Designing a minibinder against ribosomal protein S25 from Lotharella

The site on this 40S ribosomal protein asks a helical binder to cover a largely nonpolar patch of strands, rich in isoleucine and phenylalanine, while accommodating charged and polar groups in the adjoining loops. Both the structures and the verdicts on binding come from computation, not measurement.

Target: MVSKKSTRKITNLNTTFSKKISNLSPMIKNDILKEIKLKKVFTSLSISCLLNIKHSIILHIIEKLMFEKHLILIQYSTKEKFYILINPDII

Starting binder, the first running best: SEEEEKKIKEKLMKKAKELFEKYYDKVPEEEKEEFLKFKENFLKNLSEYLTVEQLKDLKEAIKEEAEKHPEKFFSPWHKVLMELLNEL

Modelled complex:
């Protein structure tokens, strides 16, 4: 009766997420870092909700800070992670 | 004082090892591997990086979370951390 045509495209794009993070406004990045410095102990979701910034952006900043040894991860449960700022020289 | 902080952290290290052992069997089976990884990471951070002030800040943050979500009070993860940090 009716055949449904489907087309598939292979898109060769740099990940839009990585590009979006790389182009993050210095003002927005500094707002995130200021809030982290103020709270000292925080969850990624608490920062995301407080600043109304996309959670994935907060997670990317946290990943960078973890790599640079500015944060310690304390896992509260399998789903809950607290981060502790151990080196406040992030701004 | 530096001597006071060292004494507090030594007491916390001993208590933490006891609590992780006490609560291991109460952790759901699917969480046990993550619980042991957390134990190793926490004990290292407690020994090498965390100050008593940072531990007090952590205690207050966990207490606030427990007030918002009282159902989490029964988790072995919560009990280990709260029983430990109540030593402060």
């Amino acid at each position: 009766m009716v055949s449904k045509k489907s087309t598939r495209k292979i898109t060769n794009l740099n990940t839009t997420f990585s590009k979006k993070i790389s182009n993050l406004s210095p003002m927005i990045k500094n707002d995130i870092l200021k809030e982290i410095k103020l709270k000292k102990v925080f969850t990624s979701l608490s920062i995301s909700c407080l600043l109304n910034i996309k959670h994935s952006i907060i997670l990317h900043i946290i990943e960078k800070l973890m790599f640079e040894k500015h944060l310690i991860l304390i896992q509260y449960s399998t789903k809950e992670k607290f981060y502790i700022l151990i080196n406040p020289d992030i701004i | 004082s530096e001597e006071e902080e060292k004494k507090i952290k030594e007491k916390l290290m001993k208590k933490a090892k006891e609590l992780f052992e006490k609560y291991y069997d109460k952790v759901p089976e699917e969480e046990k591997e993550e619980f042991l990884k957390f134990k190793e990471n926490f004990l290292k951070n407690l020994s090498e990086y965390l100050t008593v002030e940072q531990l007090k800040d952590l205690k207050e943050a966990i207490k606030e979370e427990a007030e918002k979500h009282p159902e989490k009070f029964f988790s072995p993860w919560h009990k280990v951390l709260m029983e430990l940090l109540n030593e402060l």

Every substitution is in the binder, and each mutant is made from the running best and compared with it.

1. Methionine goes in place of Gln54, which lies in helix 3 against target Ile84. The modelled interaction gets stronger, and this mutant becomes the running best. Met54 reaches both target Ile84 and Ile86, while binder Glu34 gains a hydrogen bond to target Gln75. A flexible, nonpolar chain probably suits these isoleucines better than an amide does.

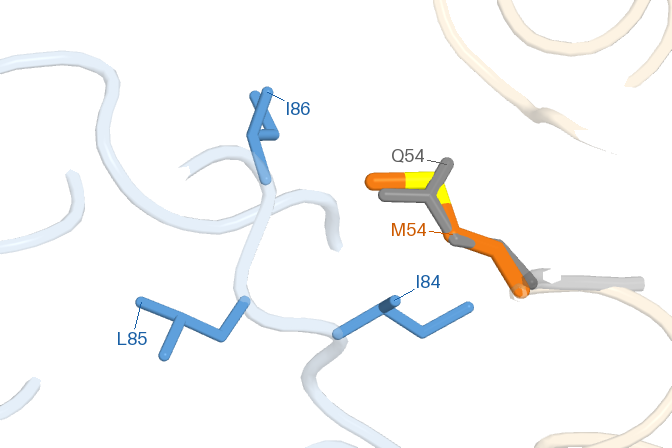
Methionine in place of Gln54 near target Ile84 and Ile86, with the old side chain gray, the new one orange and target residues blue. Dashes in these pictures mark polar contacts in a single prediction; a bond that most other predictions lack is treated as absent in the text.

2. Alanine goes in place of loop residue Lys72, salt-bridged to target Glu80, and phenylalanine in place of Leu81, which grazes target Ile74 and Tyr76 from helix 4. The modelled interaction holds about level, so neither is kept. The salt bridge disappears while Phe81 packs against both of its neighbours on the target, so loss and gain may cancel.

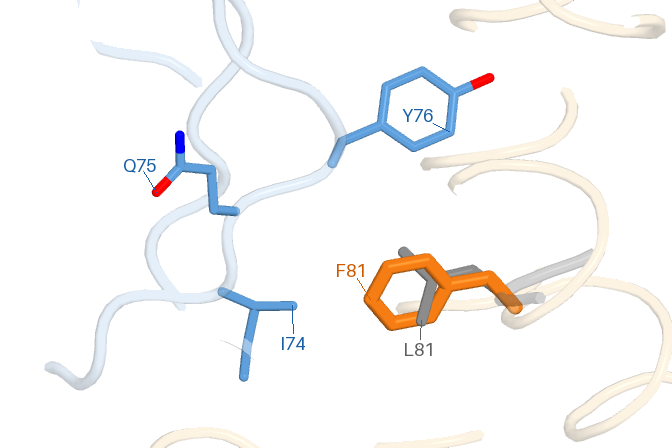
Phenylalanine in place of Leu81, with target Ile74 and Tyr76.

3. This mutant has leucine in place of Phe38, on target Gln75, and isoleucine in place of Glu65, on target Tyr76 and Phe82. The modelled interaction is far weaker. Leu38 still meets target Gln75, but Ile65 retains only Phe82, and other contacts with target Ser77 and Thr78 vanish. The shorter side chains may cover this region less well.

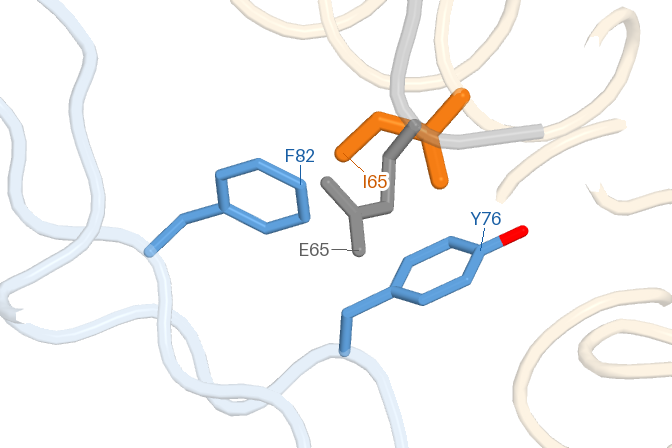
Isoleucine in place of Glu65, with target Tyr76 and Phe82.

4. Phenylalanine stands in place of Asn45, which rests on target Ile72 from helix 2, and isoleucine in place of Leu81, lightly touching target Ile74 and Tyr76. A large weakening of the modelled interaction follows. Phe45 keeps target Ile72 and Ile81 meets Tyr76, but binder Glu34 loses its hydrogen bond and Tyr49 leaves target Ile72. The new ring may crowd helix 2.

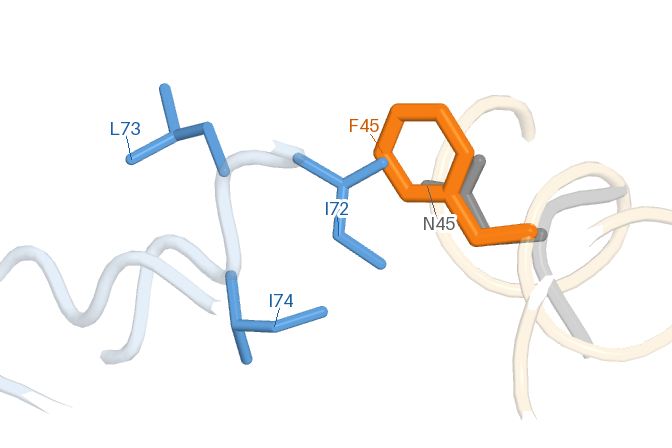
Phenylalanine in place of Asn45, with target Ile72, Leu73 and Ile74.

5. Helix 3 takes isoleucine in place of Met54, tyrosine in place of Leu58 and leucine in place of Glu65. The old residues together cover target Ile74, Tyr76, Phe82, Ile84 and Ile86. The modelled interaction gets much weaker, and no reliable binding arrangement emerges. Tyrosine may be too large for position 58, though there are no contacts to check this against.

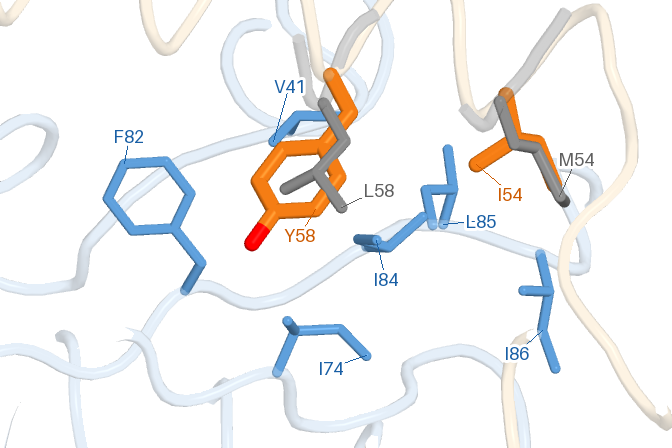
Tyrosine in place of Leu58 and isoleucine in place of Met54, with target Phe82, Ile84 and Ile86.

6. Aspartate goes in place of Glu31 (on target Thr78), valine in place of Ala61 (on target Val41 and Phe82), and lysine in place of Glu65 (on target Tyr76 and Phe82). Together they weaken the modelled interaction. Asp31 hardly reaches the target, Lys65 retains only Phe82, and binder Leu58 loses target Ile74 and Phe82. Val61 keeps its partners, but its extra bulk may hold the helix away.

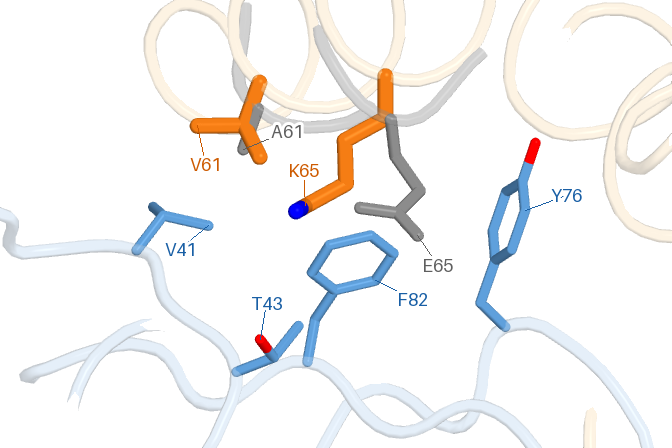
Lysine in place of Glu65 and valine in place of Ala61, with target Val41, Tyr76 and Phe82.

7. Here lysine is in place of Leu50, a loop residue on target Ile72, and methionine in place of Asp57, which brushes target Lys40 and Val41. The modelled interaction weakens. Met57 packs against both residues, but Lys50 finds no lasting partner and binder Met54 slips off target Ile86. Lost nonpolar cover plausibly outweighs the new packing.

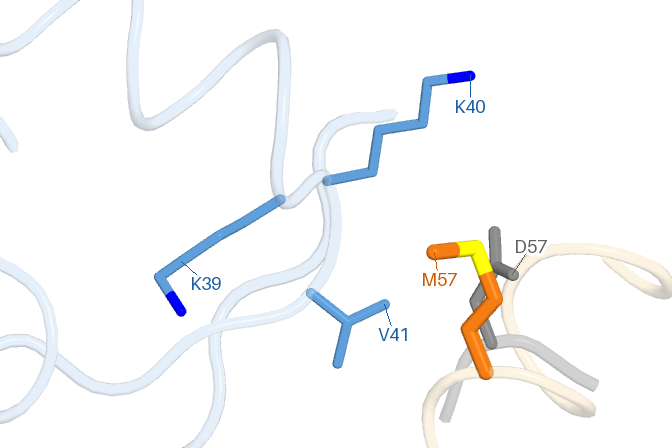
Methionine in place of Asp57, with target Lys40 and Val41.

8. The substitutions are glutamine in place of Met54 (on target Ile84 and Ile86), lysine in place of Glu64 (no lasting contact), and tyrosine in place of Trp77 (on target Gln75, Tyr76 and Ser77). The result is a weaker modelled interaction. Lys64 stays uninvolved and Tyr77 loses target Gln75. Gln54 hydrogen-bonds to the backbone of target Leu85 but gives up Ile86, probably undoing the first mutant's gain.

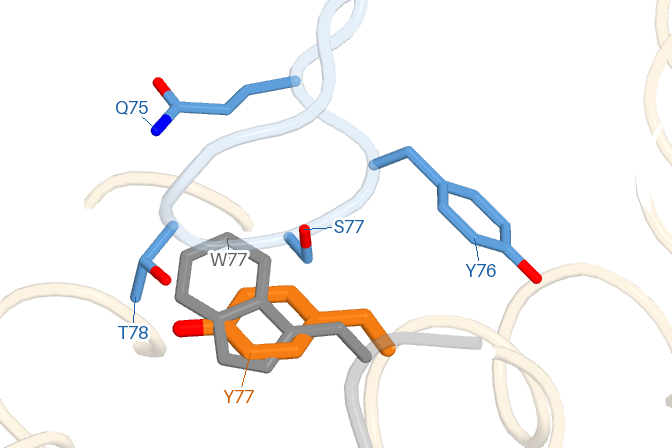
Tyrosine in place of Trp77, with target Gln75, Tyr76 and Ser77.

9. Methionine goes in place of Leu58, which spans target Ile74, Phe82 and Ile84, and histidine in place of Trp77, on target Gln75, Tyr76 and Ser77. The modelled interaction becomes far weaker. The binder shifts, Met58 retains only target Ile84, and His77 loses target Gln75. Leucine's branched shape may help seat helix 3.

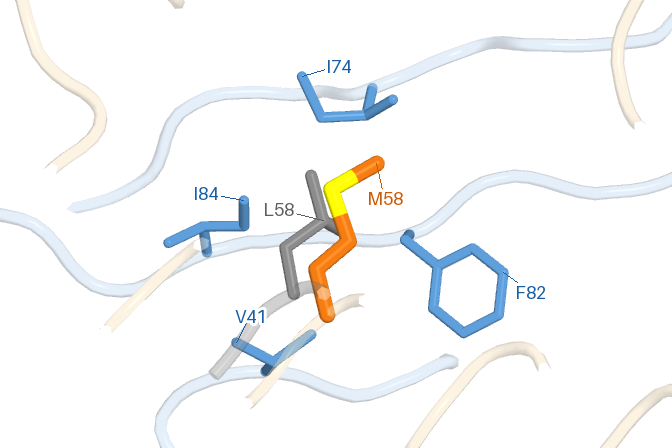
Methionine in place of Leu58, with target Ile74, Phe82 and Ile84.

10. Leucine in place of Asp57, at the fringe of target Lys40 and Val41, accompanies histidine in place of Trp77, on target Gln75, Tyr76 and Ser77. This pair strengthens the modelled interaction and becomes the running best. Leu57 packs on target Lys40 and Val41, His77 keeps only Tyr76, and binder Glu65 gains target Thr43. Nonpolar cover at 57 plausibly helps, although neither substitution is tested alone. Histidine's presence here points suspicion at Met58 in mutant 9.

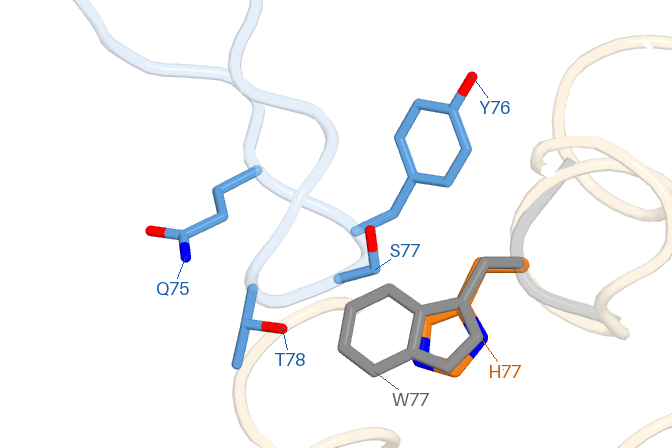
Histidine in place of Trp77, with target Gln75, Tyr76 and Ser77.

11. Glutamate goes in place of Tyr49, which lies across target Ile72 and Ile86. Little changes in the modelled interaction, and the running best stands. Glu49 retains only target Ile72, suggesting that the ring is dispensable.

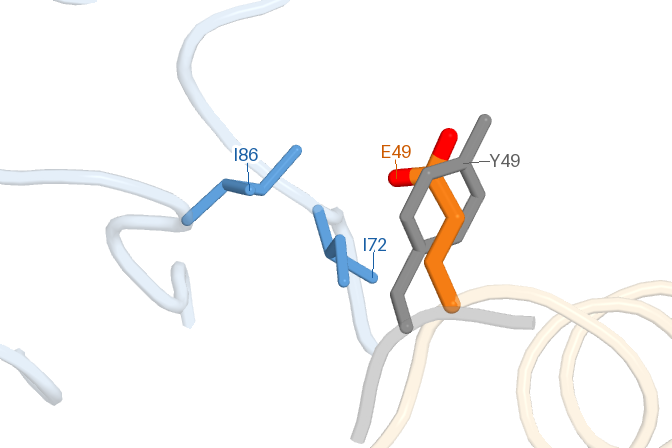
Glutamate in place of Tyr49, with target Ile72 and Ile86.

12. Tryptophan is in place of Asn45, on target Ile72 and Ile74, and tyrosine in place of Phe73, on target Tyr76 and Glu80. The modelled interaction weakens sharply. Both new rings add contacts, including a hydrogen bond from Tyr73 to target Glu80. However, binder Asn41 loses its hydrogen bond to the backbone of target Leu73, and binder Glu65 nears target Glu80. Crowding and charge repulsion may outweigh the additions.

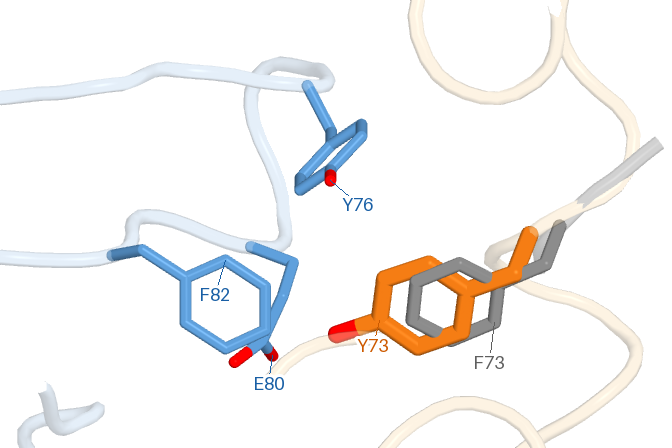
Tyrosine in place of Phe73, with target Tyr76, Glu80 and Phe82.

13. This mutant carries tyrosine in place of Ile62, a helix 3 residue against target Phe82. The modelled interaction is much weaker. Tyr62 keeps that contact, but binder Glu65 comes close to the like-charged target Glu80. The larger ring probably disturbs a snug fit.

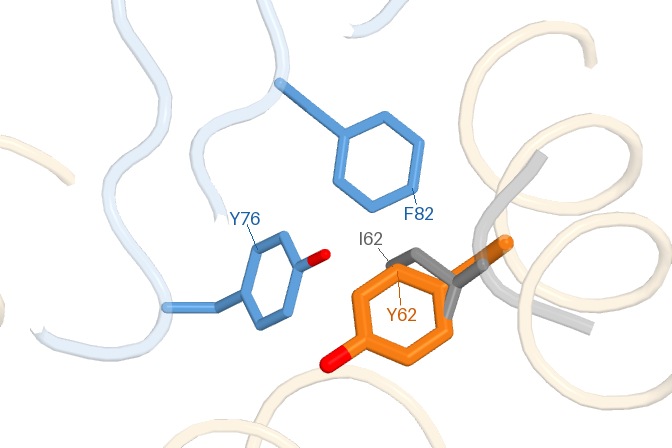
Tyrosine in place of Ile62, with target Tyr76 and Phe82.

14. Glutamate goes in place of Met54, which covers target Ile84 and Ile86. That alone greatly weakens the modelled interaction. Glu54 retains only target Ile84, and a carboxylate there likely sheds water without finding a compensating charge.

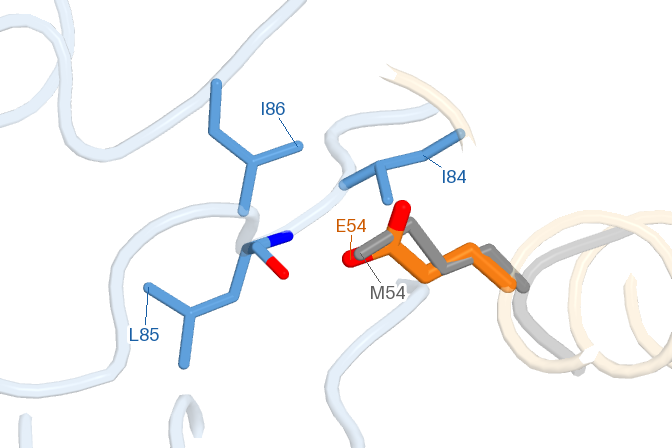
Glutamate in place of Met54, with target Ile84 and Ile86.

15. Aspartate stands in place of Glu53, which just reaches target Lys40. The modelled interaction is essentially unchanged, and the substitution is not kept. The shorter Asp53 loses a contact that probably contributes little.

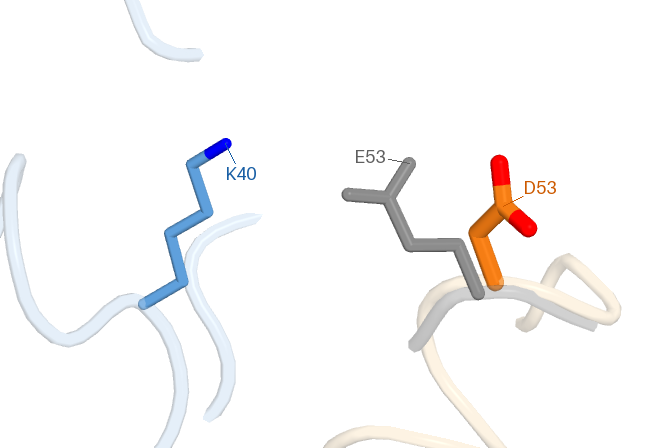
Aspartate in place of Glu53, with target Lys40.

16. Glutamine goes in place of Met54 (on target Ile84 and Ile86), with tyrosine in place of both Ile62 (on target Phe82) and His77 (on target Tyr76). The modelled interaction is far weaker, with no dependable placement of the binder. This fits the earlier results for glutamine at 54 and tyrosine at 62, and says little about position 77.

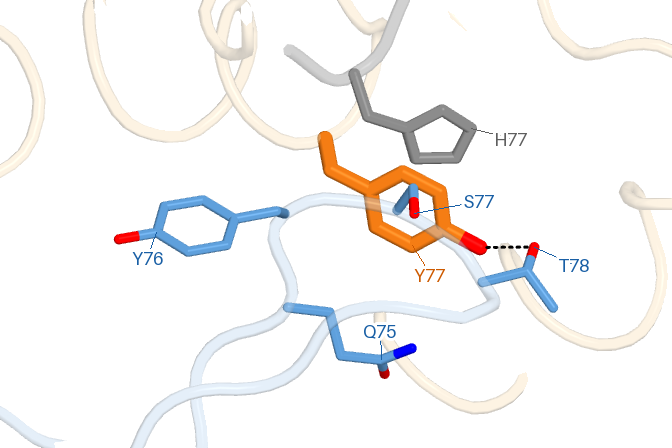
Tyrosine in place of His77, with target Gln75, Tyr76 and Ser77.

17. This mutant combines lysine in place of Leu50 (on target Ile72 and Ile84), alanine in place of Leu58 (on target Phe82 and Ile84), and methionine in place of Phe73 (on target Tyr76 and Glu80). The modelled interaction gets much weaker, and the binder's position is uncertain. Removing both leucines probably strips away too much nonpolar packing.

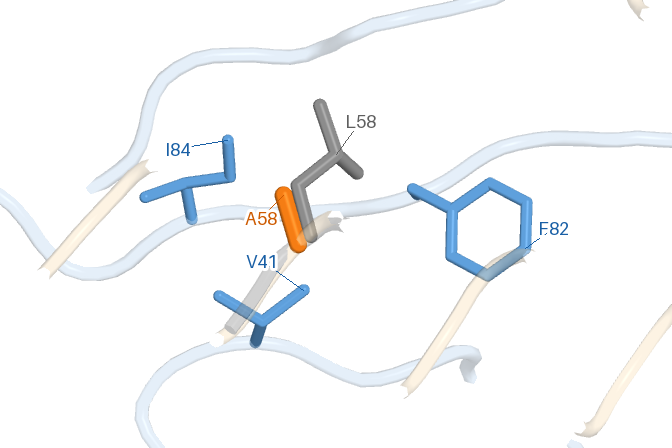
Alanine in place of Leu58, laid onto the earlier design's pose, with target Val41, Phe82 and Ile84.

18. Lysine goes in place of Asn45 (on target Ile72 and Ile74), glutamate in place of Tyr49 (on target Ile72 and Ile86), and arginine in place of Lys72 (against target Glu80). A stronger modelled interaction makes this the running best. Lys45 lies along target Ile72 and hydrogen-bonds to the backbone of Leu73, a bond binder Asn41 gives up. Arg72 forms a salt bridge with target Glu80, while Glu49 only skims the target. Since Glu49 alone changes little, the two basic residues are the likelier contributors.

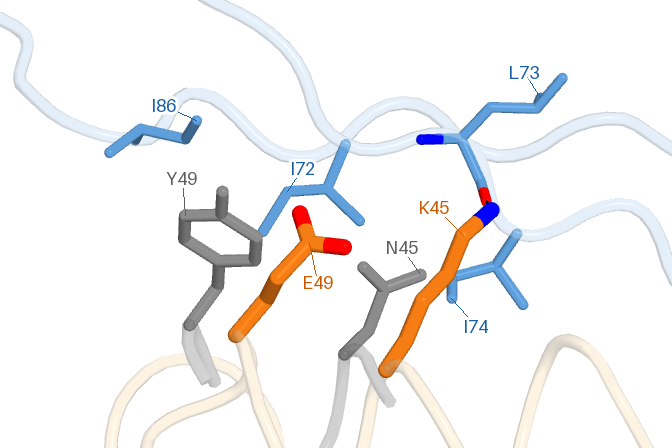
Lysine in place of Asn45 and glutamate in place of Tyr49, with target Ile72, Leu73 and Ile86.

19. Valine goes in place of Phe42, which sits on target Ile74 from helix 2. The modelled interaction gets weaker. Val42 makes no lasting contact, probably because it is too short to bridge the gap.

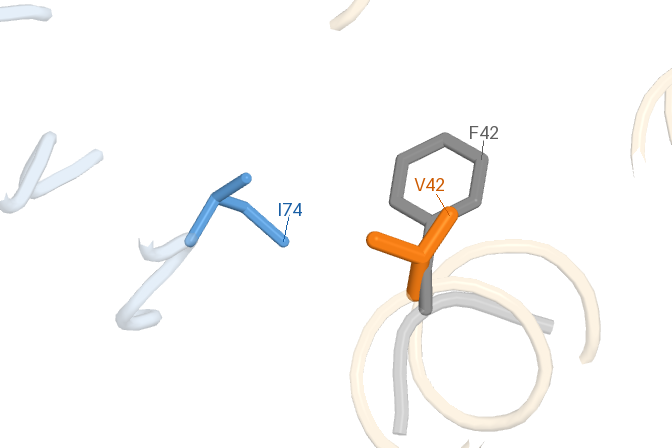
Valine in place of Phe42, with target Ile74.

The overall best is mutant 18, which carries Lys45, Glu49, Met54, Leu57, Arg72 and His77. Its modelled interaction is far stronger than the starting binder's, and its interface is predicted with confidence.

Final binder: SEEEEKKIKEKLMKKAKELFEKYYDKVPEEEKEEFLKFKENFLKKLSEELTVEMLKLLKEAIKEEAEKHPERFFSPHHKVLMELLNEL

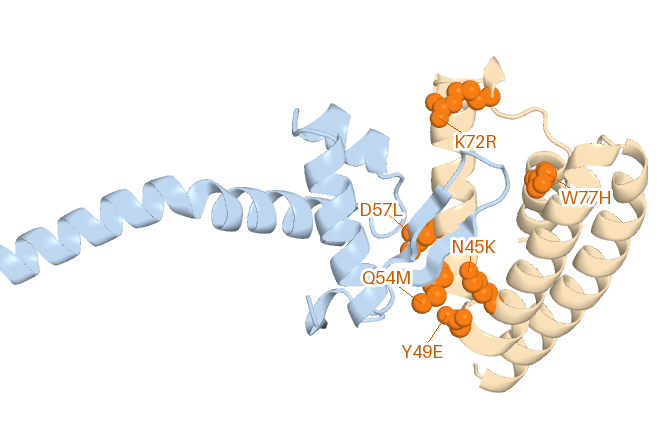
The final complex, with the target pale blue, the binder pale orange and the side chains that differ from the start as orange spheres.

The predictions favor closely fitted nonpolar side chains over the target's strands. The clearest evidence supports binder Met54 on target Ile84 and Ile86, Ile62 on target Phe82, and Phe42 on target Ile74. Combined substitutions also suggest keeping Leu50 on target Ile72, Leu58 and a small Ala61 on target Phe82, and Leu57 on target Lys40 and Val41. Every mutant that replaces Glu65 is predicted to bind more weakly, though it is never changed alone.

At the margins, the predictions favor a slender hydrogen-bond donor at binder position 45 for the backbone of target Leu73, together with arginine at 72 facing target Glu80. Binder positions 49 and 53 appear tolerant. The changes to avoid are a polar or acidic residue at 54, a bulky ring at 62 and probably at 45, a short side chain at 42, and packing that pushes binder Glu65 toward target Glu80.